Point mutations in a minibinder against an Enterococcus hydrolase

The target is a hydrolase from Enterococcus, or possibly one domain of it: MSNLRDYNQEAPIHHLIARHWDALKIEAVCRSLLAAVPKQQLENFLVADSLQREKVQAYFAAFKDQPLEYLHAQFHLFYQVAAPDDYNDLRGQLQLTFQADETAYTVLLGMARLGDQAKVEWRIFDI

The starting binder is: LSHRRRDRVLRRGFREIERLRRRNRNAFMNVIIRIDFDTGDYTVRIVIIERDDDGRIIRIIIVEIGPDD

A model of the two together, with the target as the first chain:
């Protein structure tokens, strides 16, 4: 691992920018998730060891066989500048609004960044 | 056009982060980057919390940079 002290002194913000551009992939995750929910194919969207796995599955079970329409989303990415960087611990909160039939729903999902620098995935760890 | 607005917010936000970090080196700093996928706009919110030795909050600074700034 590179010396994070050097990054924190002169270029911590540029390093933060490079890592937070991966957060832009979260919109694609939103759309892929909503497409997978009617088929209940949620395994690829969950953190493997999440204690909240069953709660996420229970929430989306209500939409089995029901097409969902993406409406809008907001993502809040959190970063503690004074703490040591651990890029495997990047997390955020996704506010996702979708429509099922004539009703709009909003869900708040805890999202965790997984994977190494070559492949970054955002997955649900909390609901 | 939304790419230029987004880049402006990020540059302004990171400039403020650097300024506030230098002026508040012993304080805790949280940075929240909000992304609105409908508008393509970004907001950078910087929260600085200074605590005493007992953990009590003695100062809070909040700065927010958005697309209209």
């Amino acid at each position: 691992m590179s010396n994070l002290r050097d990054y924190n002194q002169e270029a911590p913000i540029h390093h933060l920018i490079a890592r937070h551009w991966d957060a832009l992939k979260i919109e694609a995750v939103c759309r892929s998730l909503l497409a997978a929910v009617p088929k209940q194919q949620l395994e690829n969207f969950l953190v493997a060891d999440s204690l909240q796995r069953e709660k996420v599955q229970a929430y989306f079970a209500a939409f089995k066989d029901q097409p969902l329409e993406y409406l809008h989303a907001q993502f809040h990415l959190f970063y503690q500048v004074a703490a040591p960087d651990d890029y495997n611990d990047l997390r955020g909160q996704l506010q996702l609004t979708f429509q099922a039939d004539e009703t709009a729903y909003t869900v708040l999902l805890g999202m965790a960044r997984l994977g190494d620098q070559a492949k970054v995935e955002w997955r649900i760890f909390d609901i | 056009l939304s790419h230029r607005r987004r880049d402006r917010v990020l540059r302004r936000g990171f400039r403020e982060i650097e300024r506030l970090r230098r002026r508040n080196r012993n304080a805790f700093m949280n940075v929240i980057i909000r992304i609105d996928f409908d508008t393509g706009d970004y907001t950078v919110r910087i929260v600085i919390i200074e605590r005493d030795d007992d953990g009590r909050i003695i100062r809070i600074i909040i700065v927010e940079i958005g697309p209209d700034d």

All structures and binding outcomes here are computer predictions, not measurements.

Variant 1. With Arg34 to Ser, in the binder's first strand, predicted affinity for the target rises. The arginine rests against target His76, and the serine keeps that contact while adding a hydrogen bond, probably because its short side chain holds a hydroxyl near the ring. Elsewhere, binder Arg6 picks up target His20 and binder Ile35 picks up target Ala23. This becomes the working design.

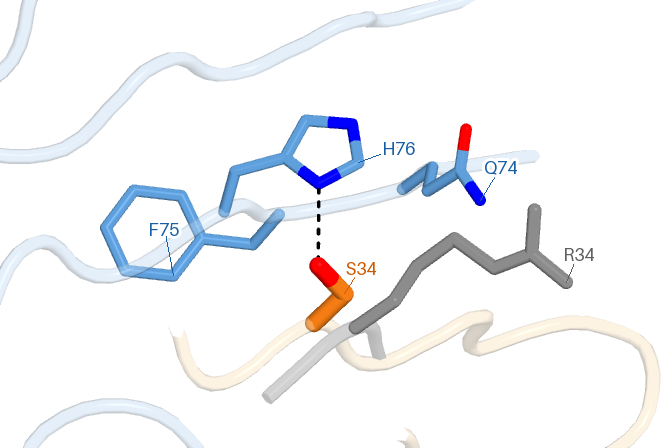
Arg34 to Ser, with the old side chain in gray, the new one in orange, and target Gln74, Phe75 and His76 in blue. Each close-up shows one of several predicted models, with close polar atoms joined by dashes; the discussion ignores those that don't recur across predictions.

Variant 2. The Ile32 to Glu variant is expected to show much weaker binding than the working design. Ile32, on the first strand, lies against target Phe78, and with glutamate there is no reliable placement of the binder. A charged carboxylate is presumably a poor partner for that aromatic ring. Ile32 stays.

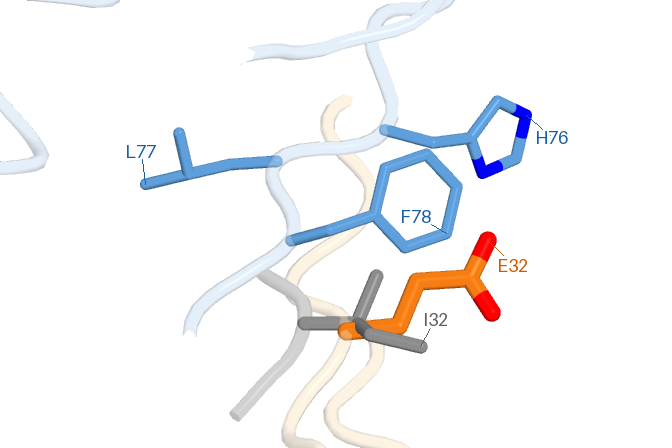
Ile32 to Glu, with target His76, Leu77 and Phe78.

Variant 3. So here's the deal with Ile32 to Asp: it is predicted to bind far worse. Again no dependable complex emerges. Aspartate carries the same charge as glutamate on a shorter side chain, which suggests that neither length of acid can replace the fit of isoleucine against target Phe78. The mutation is dropped.

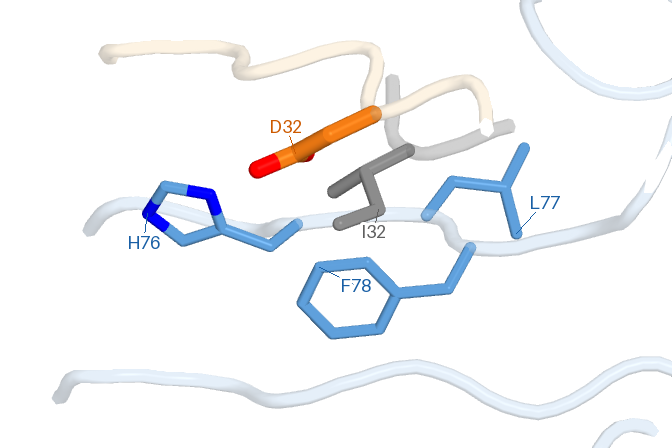
Ile32 to Asp, with target His76, Leu77 and Phe78.

Variant 4. If Asp38 goes to Glu, in the loop after the binder's first strand, affinity is expected to stay about where it is. Both acids lean on target His72, so the extra methylene seems to matter little. Binder Val31 gains a contact with target Leu16, without evident benefit. The working design keeps Asp38.

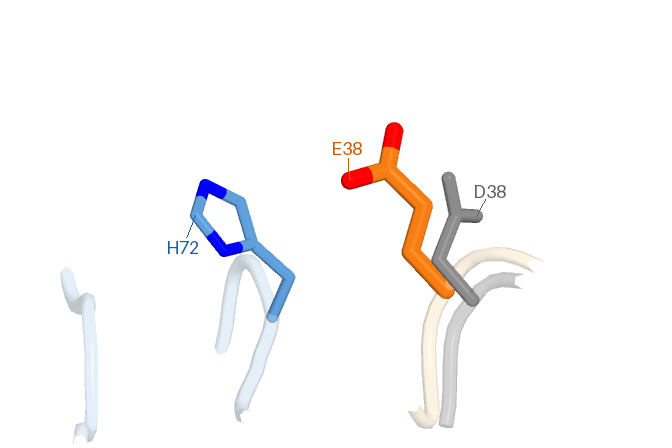
Asp38 to Glu, shown with target His72.

Variant 5. The Ile33 to Tyr variant's affinity is estimated to be lower than that of the working design. This strand position keeps its backbone hydrogen bond to target Leu77, and the new ring reaches target His20. However, binder Tyr42 loses its hydrogen bond to that same histidine, so the added bulk may displace a more useful interaction. Ile33 is retained.

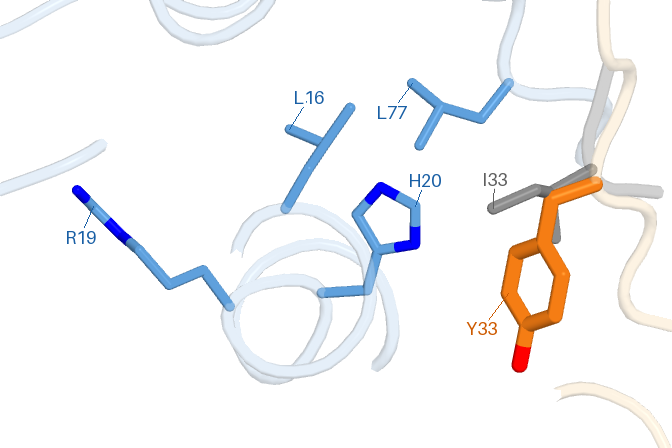
Ile33 to Tyr, with target Leu16, Arg19, His20 and Leu77.

Variant 6. With Val31 to Met, computed affinity falls sharply. Val31, on the first strand, pairs with target Tyr79 through the backbone and also nestles against it. The methionine variant has no trustworthy bound structure. One plausible reading is that a compact, beta-branched residue supports the strand and fits where a long, flexible one does not. Val31 stays.

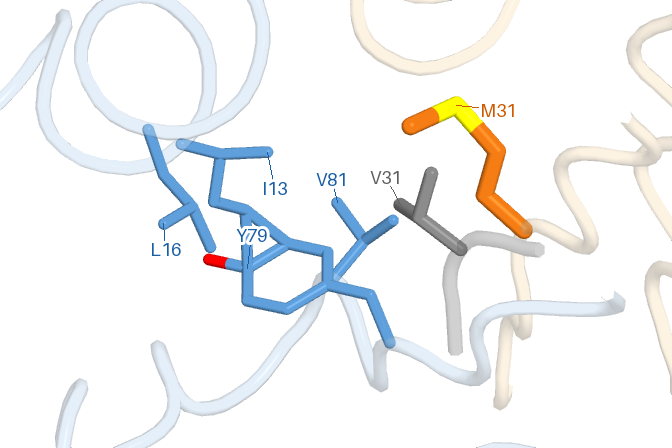
Val31 to Met, with target Ile13, Leu16, Tyr79 and Val81.

Variant 7. The Leu10 to Phe variant is predicted to bind much more weakly than the working design. Leu10, on the binder's first helix, contacts target His20. With phenylalanine, the binder's position becomes uncertain, perhaps because a rigid ring is hard to accommodate between this helix and the target. The leucine is kept.

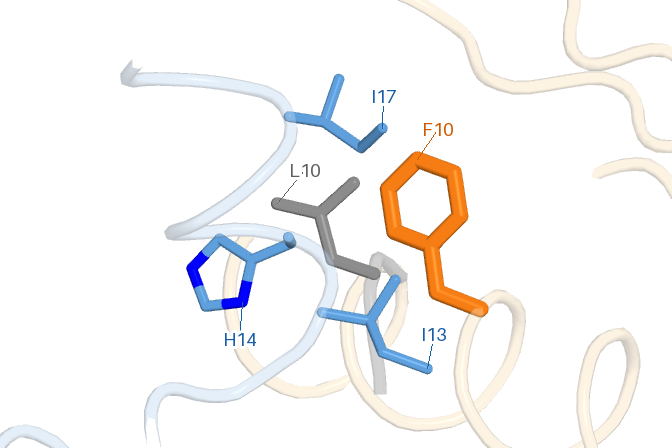
Leu10 to Phe, with the old binder laid onto the new pose and target Ile13, His14 and Ile17 drawn.

Variant 8. Here's the deal with Met29 to Arg: modelled binding is far worse. Met29, early in the first strand, makes a backbone hydrogen bond to target Val81 and lies against it. Arginine yields no convincing docked arrangement, possibly because it brings a charge to a spot that suits a nonpolar side chain. Met29 remains.

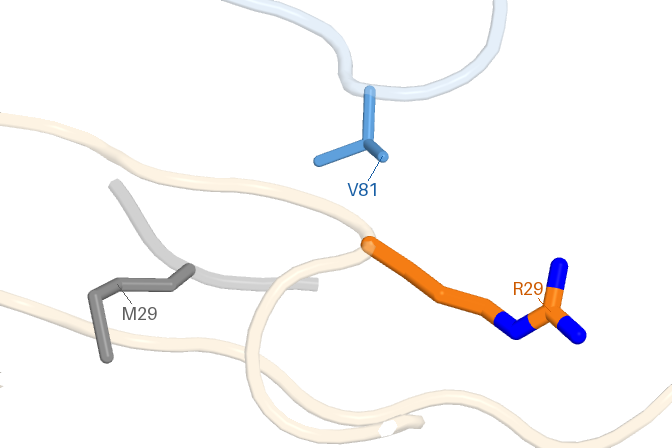
Met29 to Arg and target Val81, with the old binder superimposed on the new pose.

Variant 9. If Arg6 goes to Ala, in the first helix, affinity is expected to decrease. Arginine sits against target His20, whereas alanine only grazes target Leu16. The binder shifts: its Arg11 meets target Pro12, its Phe14 meets target Val81, and its Asn30 hydrogen bonds to target Gln80. Those gains apparently do not make up for losing the arginine contact and the hydrogen bond from binder Tyr42 to target His20. Arg6 stays.

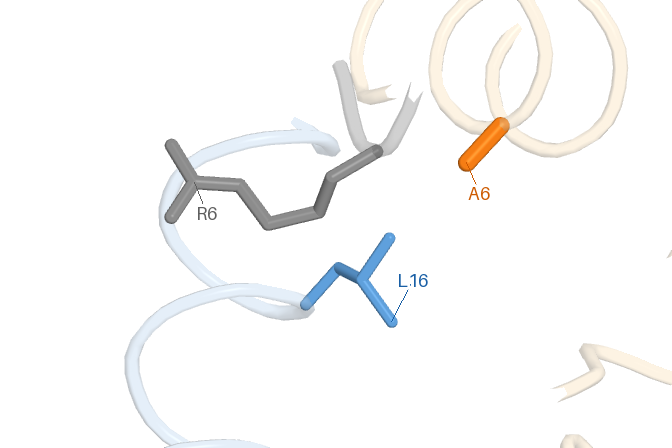
Arg6 to Ala and target Leu16, with the old binder laid onto the new pose.

Variant 10. The Phe28 to Leu variant's affinity is estimated to be higher than that of the working design. Near the start of the first strand, phenylalanine only brushes target Gln80 and Ala82. Leucine settles against target Gln80, and binder Asn30 gains a hydrogen bond to that glutamine. The smaller side chain may let this end of the strand seat more closely. Leu28 joins Ser34 in the working design.

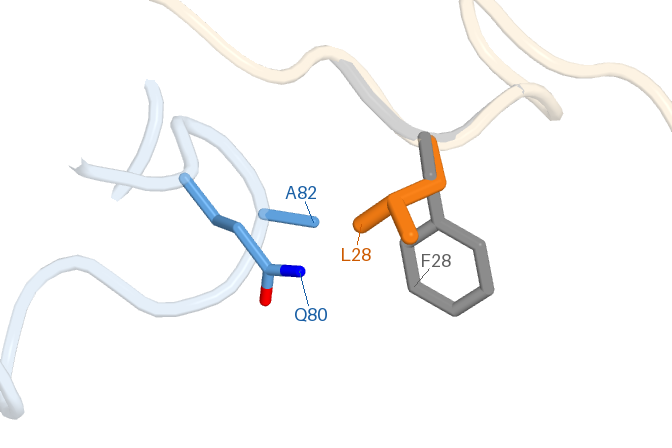
Phe28 to Leu with target Gln80 and Ala82, the old binder overlaid on the new pose.

Variant 11. With Leu10 to Tyr, predicted affinity falls. This helix position trades its contact with target His20 for one with target Ile17. Taken together with the phenylalanine variant, that suggests leucine's size and shape suit the site better than an aromatic ring does. Leu10 is kept.

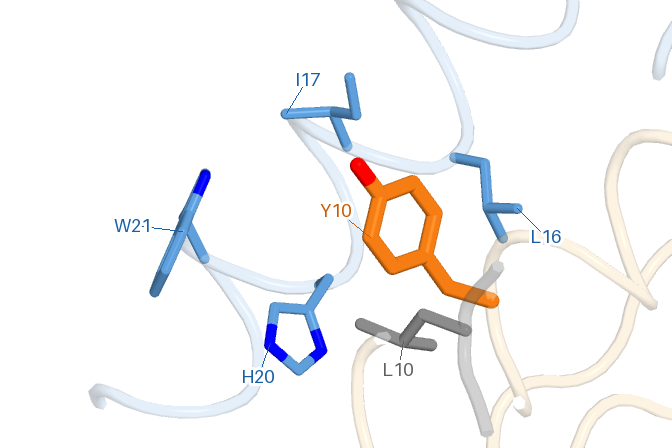
Leu10 to Tyr, with target Leu16, Ile17, His20 and Trp21.

Variant 12. The Phe37 to Thr variant is expected to show much stronger binding than the working design. In the loop after the first strand, phenylalanine touches target Ile26, Glu27, Ala73 and Phe75. Threonine gives up Glu27 and Phe75 but keeps Ile26 and Ala73, including the backbone pairing with Ala73. It also adds hydrogen bonds to target Tyr70 and the Ala73 backbone. The binder repositions, and its Tyr42 leaves target His20. A small hydroxyl-bearing residue likely satisfies polar groups that the ring cannot. Thr37 is carried forward.

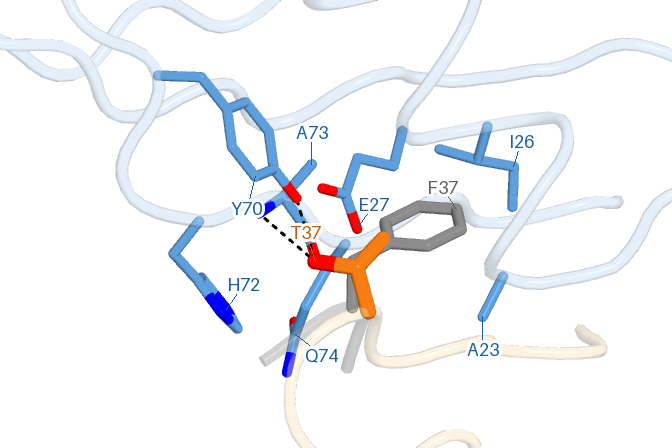
Phe37 to Thr, with target residues including Ile26, Glu27, Tyr70 and Ala73.

Variant 13. So here's the deal with Ile32 to Leu: it is predicted to bind far worse. Leucine still contacts target Phe78 and even adds target His76, so the contacts do not explain the drop. Isoleucine's beta branching, which favors strands and is also missing from glutamate and aspartate, may be what matters. Ile32 stays.

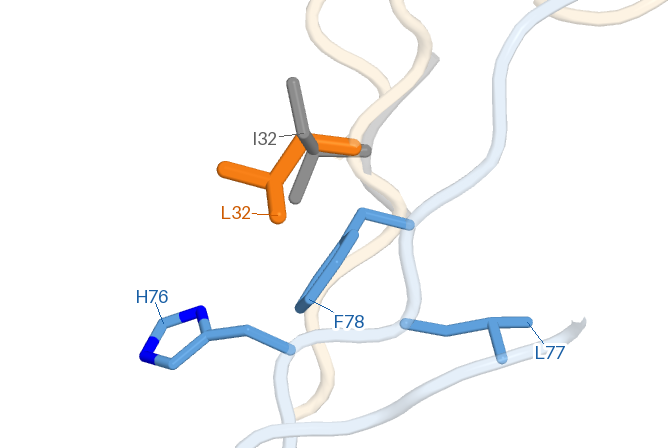
Ile32 to Leu, with target His76, Leu77 and Phe78.

Variant 14. If Asn30 goes to Ala, affinity is expected to decrease steeply. In the working design, this strand residue hydrogen bonds to target Gln80. Alanine has no side-chain amide to offer, and the binder cannot be placed with any certainty, which suggests the bond helps secure this end of the strand. Asn30 is retained.

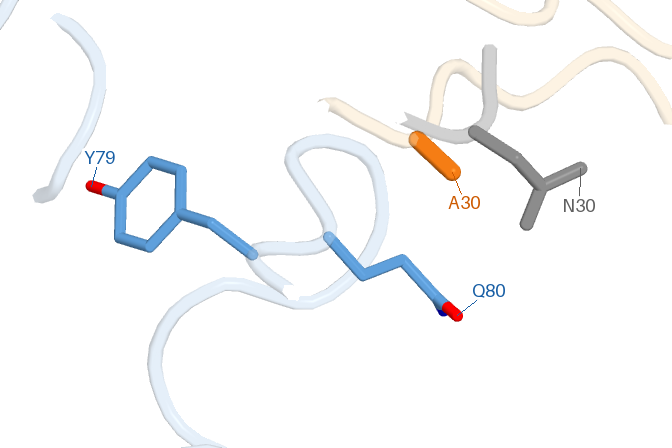
Asn30 to Ala, with target Tyr79 and Gln80.

Variant 15. The Ile35 to Asn variant's affinity is estimated to be far below that of the working design. From the first strand, isoleucine reaches a nonpolar patch formed by target Trp21, Ala23 and Ile26. Asparagine preserves the backbone hydrogen bond to target Phe75, but within the patch it touches only Trp21. Its polar amide probably covers that greasy surface poorly. Ile35 remains.

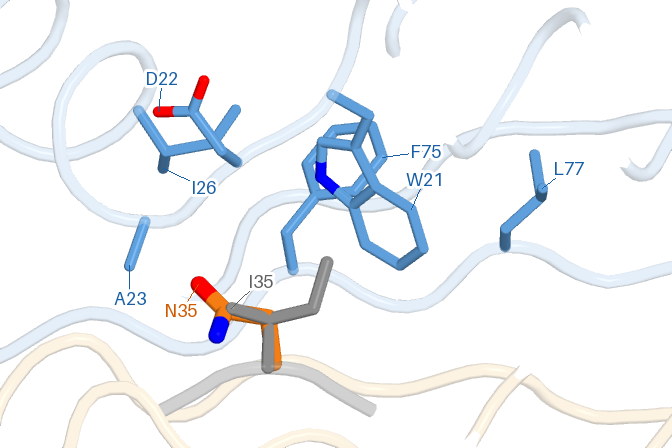
Ile35 to Asn, with target residues including Trp21, Ala23, Ile26 and Phe75.

Variant 16. With Phe14 to Asn, in the first helix, computed affinity falls. Phenylalanine has no consistent target contact in the working design, while asparagine meets target Ile13. Binder Leu10, Ile33 and Tyr42 also gain contacts with target His14, Ile13 and Ile17, respectively. These additions do not account for the result, though asparagine's low helix propensity might. Phe14 is kept.

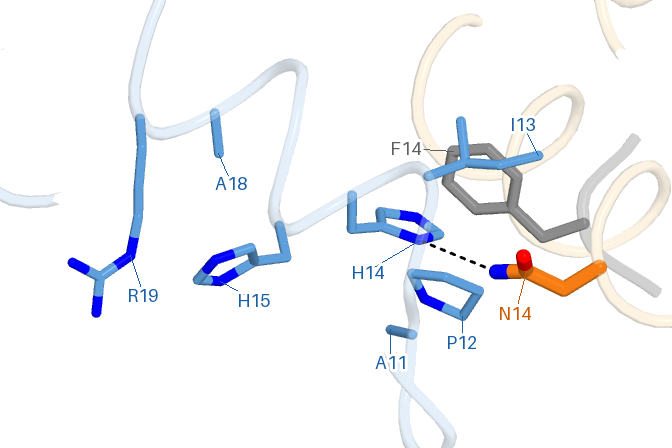
Phe14 to Asn, with target residues including Pro12, Ile13, His14 and Ala18.

Variant 17. The Arg21 to Tyr variant is predicted to show much weaker binding than the working design. Arg21, on the first helix, only skims target Val81 and Pro84. Tyrosine makes fuller contact with Val81, and binder Ile33 gains target Ile17, so the contacts offer no clear reason for the loss. Arg21 stays.

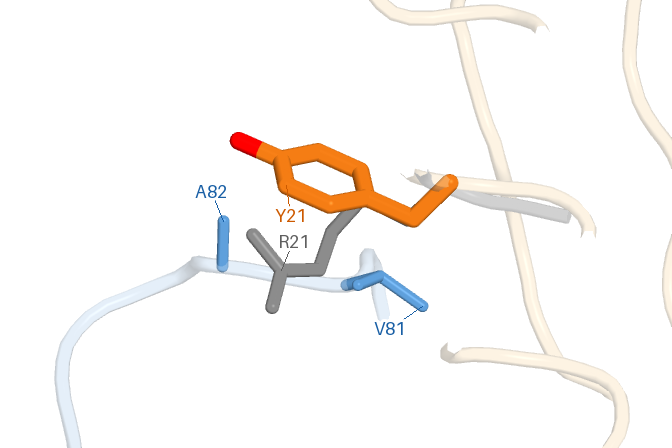
Arg21 to Tyr with target Val81 and Ala82, the old binder laid onto the new pose.

Variant 18. Here's the deal with Arg6 to Lys: modelled binding is worse. In the working design, this helix arginine lies along target Arg19 and hydrogen bonds to its backbone. Lysine instead bonds to the backbone of target Ala18 and Trp21 and touches target Ala18 and Asp22. Since the charge is unchanged, arginine's reach or its flat guanidinium group seems to count. Arg6 is retained.

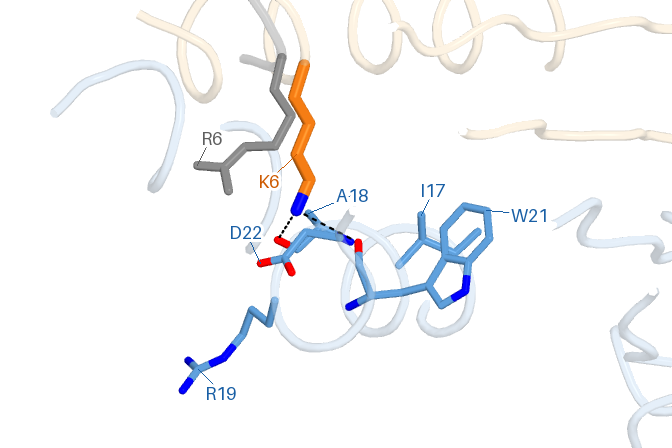
Arg6 to Lys, with target Ile17, Ala18, Arg19, Trp21 and Asp22.

Variant 19. If Arg21 goes to Met, affinity is expected to decrease greatly. Methionine rests against target Val81 and Ala83, replacing arginine's glancing contacts with target Val81 and Pro84. As with tyrosine, closer packing does not help. Both mutations remove a positive charge, so an electrostatic role is possible, though the contacts do not establish one. The mutation is dropped.

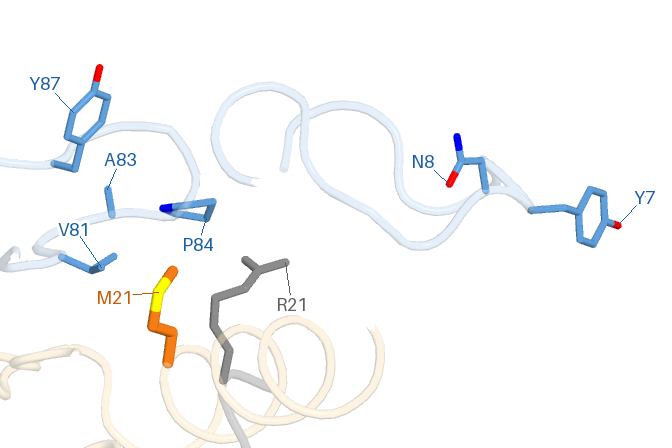
Arg21 to Met, with target residues including Val81, Ala83 and Pro84.

The best design overall combines Arg34 to Ser, Phe28 to Leu and Phe37 to Thr. It is predicted to bind far better than the start, and its interface is modelled with confidence.

Its sequence is: LSHRRRDRVLRRGFREIERLRRRNRNALMNVIISIDTDTGDYTVRIVIIERDDDGRIIRIIIVEIGPDD

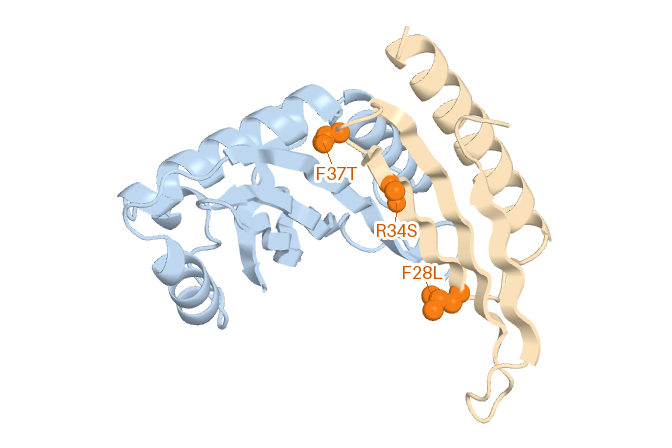
The whole final complex, with the target in pale blue, the binder in pale orange and the side chains that differ from the start as orange spheres.

The predictions favor a binder whose first strand pairs with a target strand: binder Met29, Val31, Ile33, Ile35 and the adjoining Thr37 make backbone hydrogen bonds to target Val81, Tyr79, Leu77, Phe75 and Ala73, respectively. Along that strand they favor nonpolar side chains of particular shapes, with Met29 on target Val81, Val31 on target Tyr79, Ile32 on target Phe78, Ile33 on target Ala18 and Leu77, and Ile35 in the patch around target Trp21. Leucine is preferred to phenylalanine at binder position 28.

Where the target offers hydrogen bonds, compact polar residues are favored: Asn30 for target Gln80, Ser34 for target His76 and, with the largest gain, Thr37 for target Tyr70 and Ala73. Binder position 38 accepts either acid. On the binder's helix, the predictions favor keeping Arg6 and Leu10 near target Arg19, along with Phe14 and Arg21 despite their sparse contacts.

In the binder, the predictions argue against acids or leucine at 32, arginine at 29, methionine at 31, alanine at 30, asparagine at 35 and aromatic rings at 10 or 33. Neither a conservative swap nor an added contact guarantees that predicted binding holds up.